# Fitting a helical minibinder to a histidine phosphatase

How do you cover a surface where charged side chains sit right beside greasy ones? Burying a charge costs hydration, so the binder must repay it with polar partners while still packing closely. That is the problem posed by this histidine phosphatase family protein from Chloroflexota. All structures and binding effects here are computed and would need confirming by experiment.

Target: MKHLIVVRHSVSQQEPGKSSHEWGLTDEGRARLTLLAEQVEKYKLTHIYAGPEPKMELTGQGLAAALGVACTTDNHLHETRRDTAPYFEDVDQFREAIKAAIDEPHALLYGEETFDDAYERVDTRIAELASIHEGQSFGVVTGGTVIALFVNRKAGLDTYKVWRSLRMPCYAVFTLPDLAFVELVTAPFKR

Starting 65-residue binder: MDKELEKEGKELLEKYKEFIKKRKKEEGPESQQDNFNYYFELEYLPESGDEELLEKIMEFIKELI

Mutations are always in the binder. Each variant is compared with the parent sequence, meaning the best design so far.

## 1. Q33I, F36M, E41D, E43P

Q33I, F36M, E41D and E43P together likely disfavor complex formation heavily, and no reliable pose emerges. In the parent, binder Q33 touches target R82, F36 covers a patch around V91 and F94, and E41 and E43 pair with R32 and R95. Proline may also distort helix 2, the main contact helix.

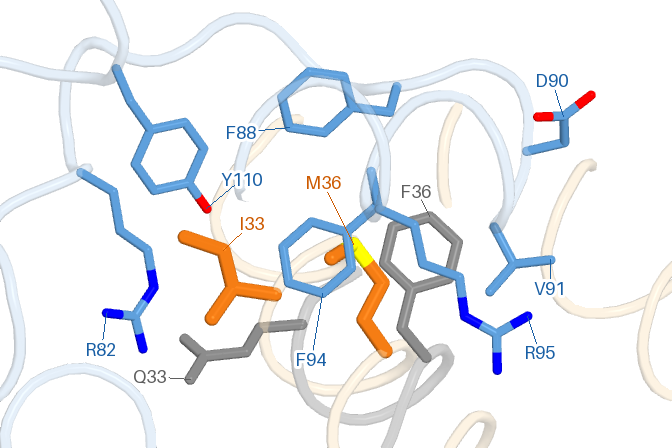
F36M and Q33I overlaid on the parent pose near target R82 and F94, with old side chains gray, new ones orange and target residues blue. Each close-up shows one of several predicted models, with close polar atoms joined by dashes; the text counts only contacts that most of the models share.

## 2. Y39W, K56R

The Y39W/K56R variant is predicted to bind far less strongly, with its placement uncertain. Binder Y39 rests on target V91, while K56 only grazes E28. The larger indole may not fit.

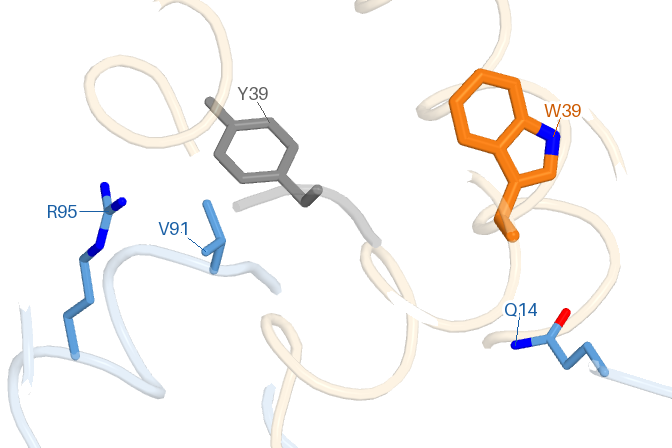
Y39W overlaid on the parent pose near target V91 and R95.

## 3. R23M, E27L

With R23M and E27L in place, the binder appears to fall far behind the parent and has no dependable pose. Methionine cannot reproduce binder R23's hydrogen bond to target Q14, and E27 has no lasting contact to lose.

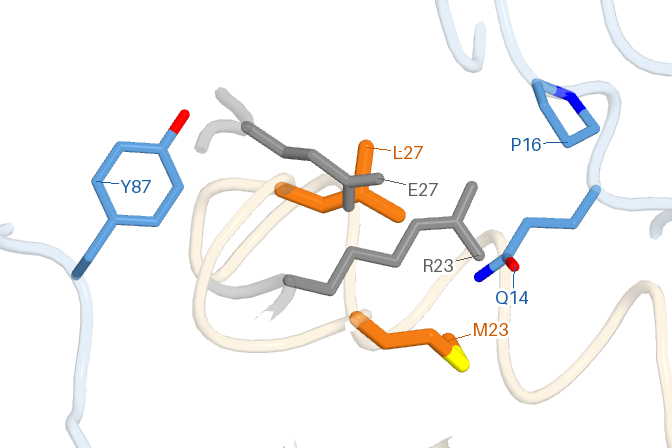
E27L and R23M overlaid on the parent pose near target Q14 and Y87.

## 4. E30L, Q33E, E43L

In this binder, E30L, Q33E and E43L are predicted to reduce binding, leaving the pose unresolved. Leucines can supply neither binder E30's hydrogen bonds to target S20 and H21 nor E43's salt bridge to target R95.

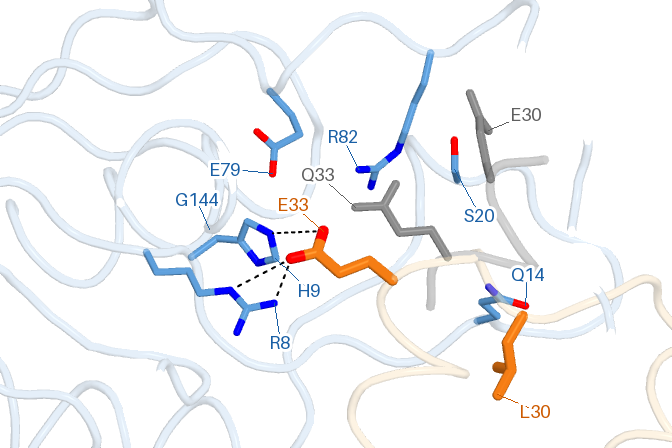
Q33E and E30L near target S20 and R82.

## 5. N37D, F40S

N37D with F40S likely favors complex formation, and both carry forward. Binder position 37 trades a hydrogen bond to target R8 for a salt bridge. Position 40 gives up packing on target V91, F94, R95 and W163 but hydrogen-bonds to R95, keeping its backbone bond to R167. Polar partners seem to suit these arginines, though neither mutation is tested alone.

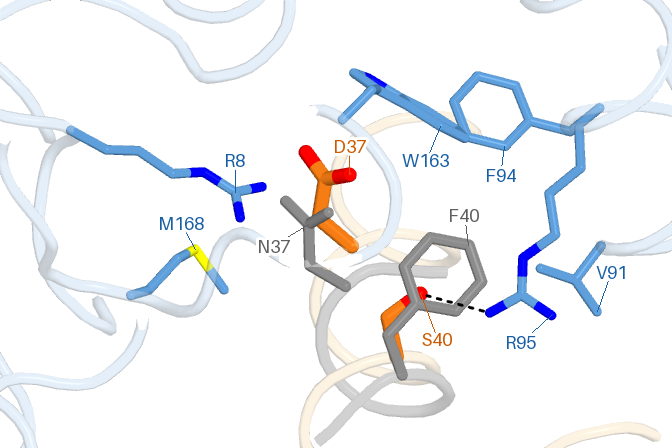
F40S and N37D near target R8, R95 and W163.

## 6. E41A, Y44I, I57L, F60K

The E41A/Y44I/I57L/F60K variant is expected to bind much less strongly and cannot be reliably placed. Alanine removes binder E41's salt bridges to target R32 and R167, and isoleucine replaces the ring lying against R167. Binder I57 and F60 are marginal contacts, so I suspect the first pair.

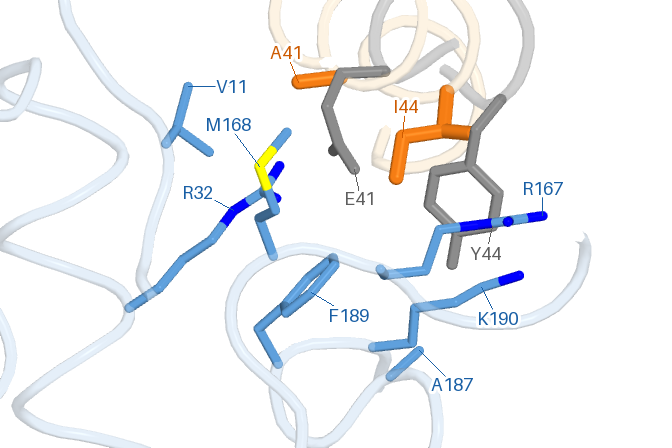
E41A and Y44I near target R32, R167 and M168.

## 7. S31E, F36I, L53Y, E63K

With S31E, F36I, L53Y and E63K in place, the binder is predicted to outbind the parent by a wide margin, so this becomes the new parent. Binder E31 reaches farther than serine, hydrogen-bonding to target S20 and packing on W23. Binder I36 keeps target V91 and F94 but releases F88 and D90, while Y53 spans target E28 and R32. Binder K63 makes no steady contact. The extra reach at 31 and 53 may explain the gain.

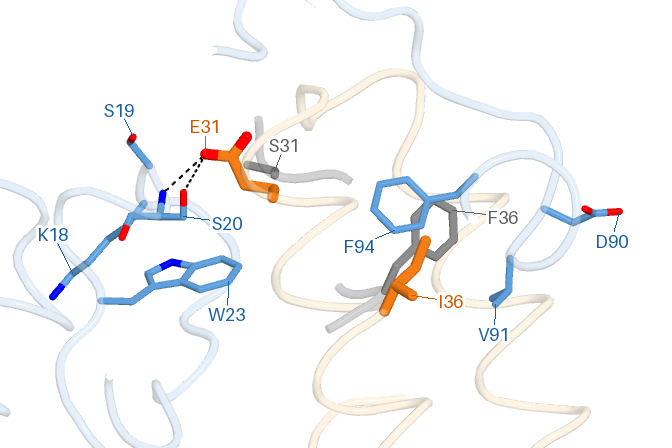
F36I and S31E near target S20, W23, V91 and F94.

## 8. K24A, P29I

In this binder, K24A with P29I is expected to reduce binding. Binder A24 still touches target Y87 and adds E89, but position 29 shifts from target D83 and A85 to F88. Binder E30 also loses packing on target H21 and R82, suggesting a disturbance early in helix 2.

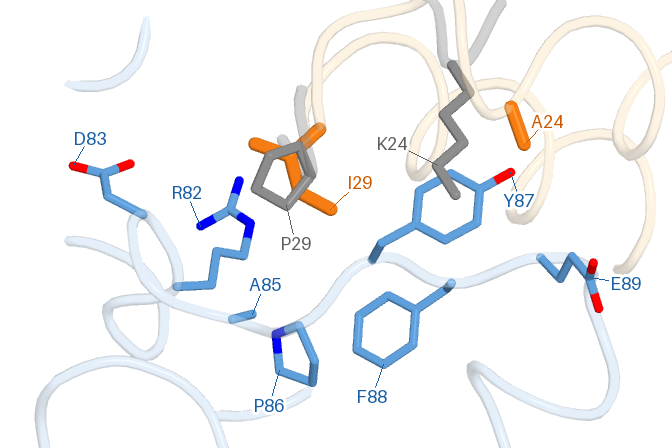
P29I and K24A near target D83, A85, Y87 and F88.

## 9. E31S, Q32N, Y44N, Y53K

E31S, Q32N, Y44N and Y53K likely disfavor complex formation sharply, leaving no convincing pose. Shorter side chains may miss target S20 and the F88 backbone, which binder E31 and Q32 respectively hydrogen-bond. The tyrosines against target R167 and R32 disappear too.

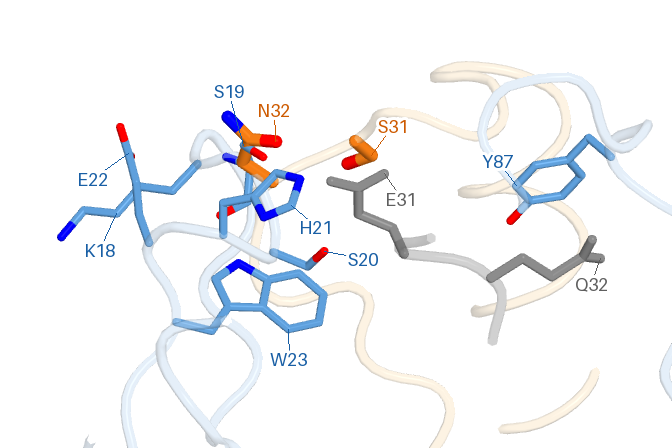
Q32N and E31S overlaid on the parent pose near target S20, W23 and Y87.

## 10. P29I, D34N

The P29I/D34N variant is predicted to bind far less strongly, and its pose is undetermined. It removes both the proline against target D83 and A85 and the charge pairing binder D34 with target K55. This result cannot separate the two.

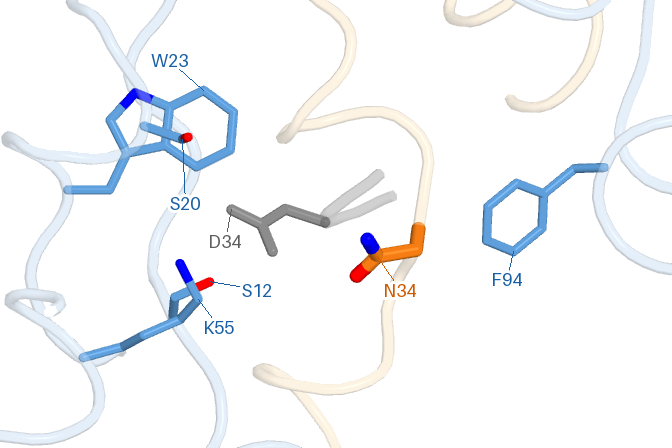
D34N overlaid on the parent pose near target S20, W23 and K55.

## 11. R23K, K24A, Q32K

With R23K, K24A and Q32K in place, the binder appears to underperform the parent badly. Binder position 23 stays peripheral and 24 loses target Y87. Binder K32 merely brushes target F88, whereas glutamine packs there and hydrogen-bonds to the backbone, a plausibly costly loss.

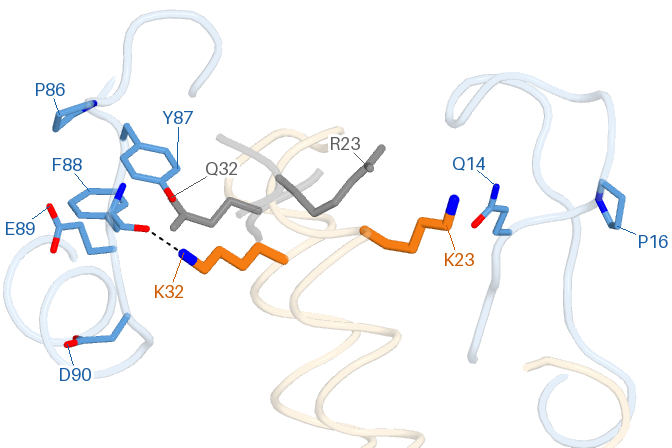
Q32K and R23K near target Q14, Y87 and F88.

## 12. E30Q, Q32L, Y39W, Y53F

In this binder, E30Q, Q32L, Y39W and Y53F are predicted to cut binding steeply, with no trustworthy pose. The mutations remove the charge pairing with target R82 and the amide bonding to F88's backbone, and again put tryptophan beside V91. Any could contribute.

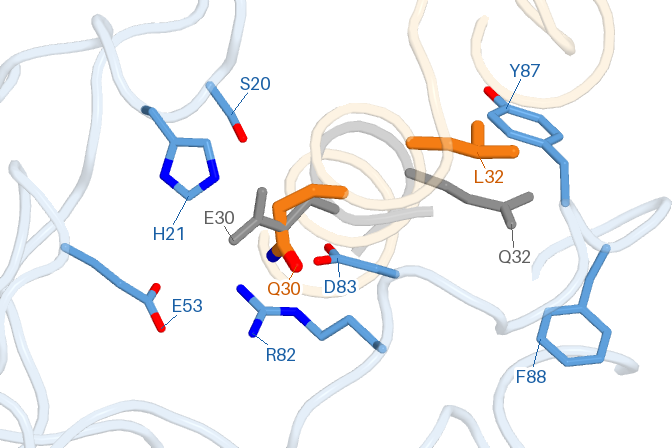
E30Q and Q32L overlaid on the parent pose near target R82 and F88.

## 13. D34N, Y38L, F60I

D34N, Y38L and F60I together likely favor complex formation, and all join the parent sequence. Binder N34 keeps target W23 and hydrogen-bonds to K55 in place of the salt bridge. Binder L38 makes only glancing contacts, and I60 settles on target T26, previously touched by Y38. The contacts do not clearly explain the gain, but D34N is evidently tolerated here.

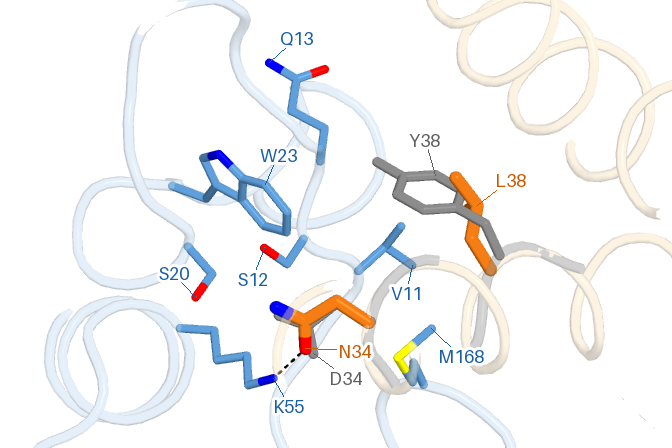
D34N and Y38L near target V11, W23 and K55.

## 14. R23E, E30N

The R23E/E30N variant is predicted to bind less strongly. Binder position 23 only skims target Y87 either way. Binder N30 hydrogen-bonds to target H21, R82 and D83 and avoids repulsion from nearby acids, but forfeits the R82 salt bridge, which may matter more.

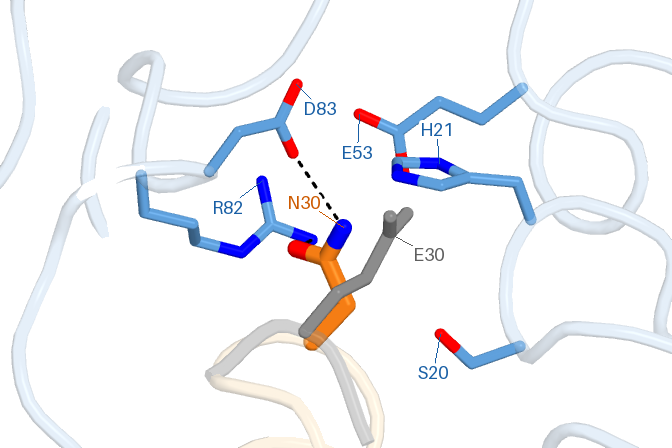
E30N near target H21, R82 and D83.

## 15. K17S, L38E, E43W, Y44M

With K17S, L38E, E43W and Y44M in place, the binder appears to trail the parent by a long way, without a credible pose. Binder K17 can no longer pair with target D92, nor E43 with R95 and R164. The ring against target R167 also goes, and a charge lands near nonpolar V11 and M168.

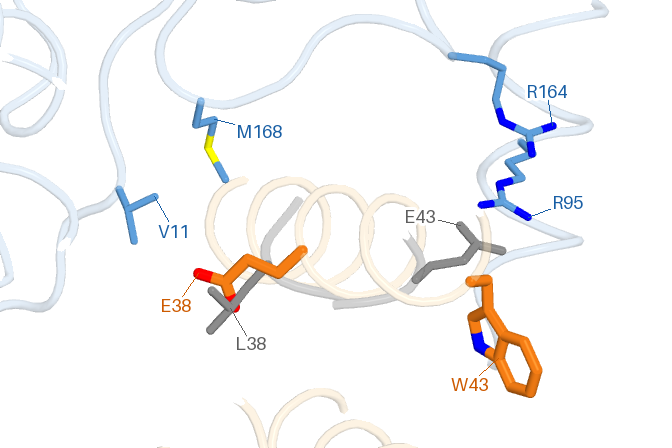
L38E and E43W near target V11, R95, R164 and M168.

## 16. E27L, Q32K, Y53H, E55R

In this binder, E27L, Q32K, Y53H and E55R are expected to reduce binding. Binder K32 again loses the bond to target F88's backbone, and H53 hydrogen-bonds to target E28 but leaves R32. Binder positions 27 and 55 hardly engage, so those losses are the likelier cause.

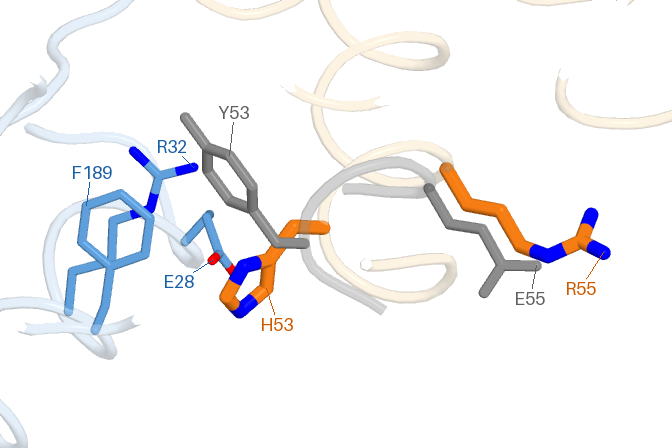
Y53H and E55R near target E28 and R32.

## 17. K24A, Q33I

K24A with Q33I likely favors complex formation, and both are kept. Binder A24 packs on target E89, giving up lysine's salt bridge there and its contact with Y87. Binder I33 loses a hydrogen bond to target R82 but still packs on R82 and F94, where a nonpolar side chain may be cheaper to bury. Both mutations appeared in earlier losing variants, so context matters.

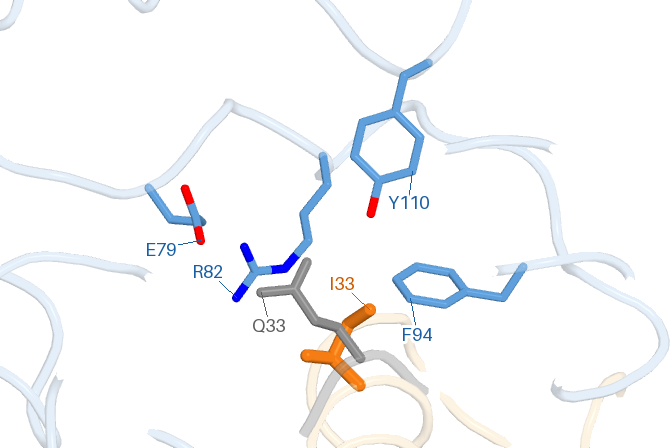
Q33I near target R82 and F94.

## 18. P29I, I57M

The P29I/I57M variant is expected to bind much less strongly. Binder I29 packs on target F88 and M57 just reaches E28, but binder N34, Y39 and D50 lose contacts with target Q14, R95 and R32, respectively. Every variant carrying P29I fares worse, perhaps because proline helps set the start of helix 2.

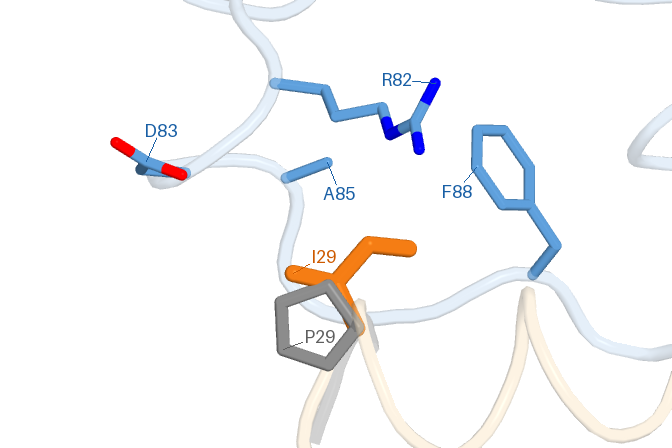
P29I near target R82 and F88.

## What this target wants

Variant 17 is the best overall, with a confidently modelled interface and predicted binding far above that of the starting design.

Final sequence: MDKELEKEGKELLEKYKEFIKKRAKEEGPEEQINNIDLYSELEYLPESGDEEYLEKIMEIIKKLI

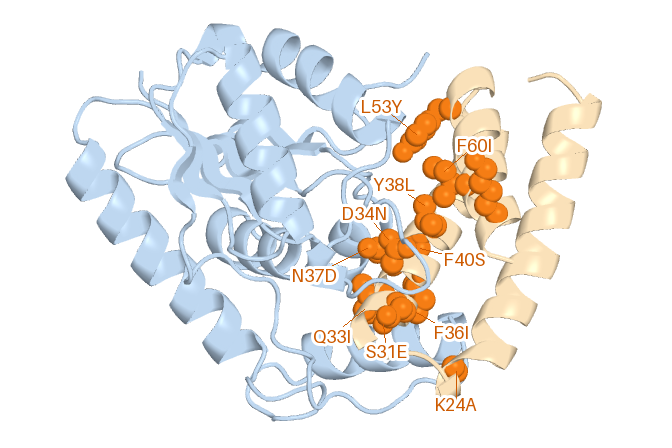
The final complex, with the target pale blue, the binder pale orange and side chains that differ from the start as orange spheres.

The predictions favor an interface carried by helix 2, with acids facing the target's arginines: binder D37 for R8, E41 for R167, and E43 for R95 and R164. Target F94 suits isoleucines at binder 33 and 36. Polar side chains fill the gaps, with binder Q32 bonding to target F88's backbone, S40 to R95, and E31 and N34 lying against W23. Tyrosines at binder 39, 44 and 53 rest against target V91, R167 and E28/R32, respectively.

They argue against replacing binder P29 with isoleucine, neutralizing E30 or E43, shortening E41, losing Q32's hydrogen bond, or putting tryptophan at 39. Since every variant combines mutations, these preferences remain inferences.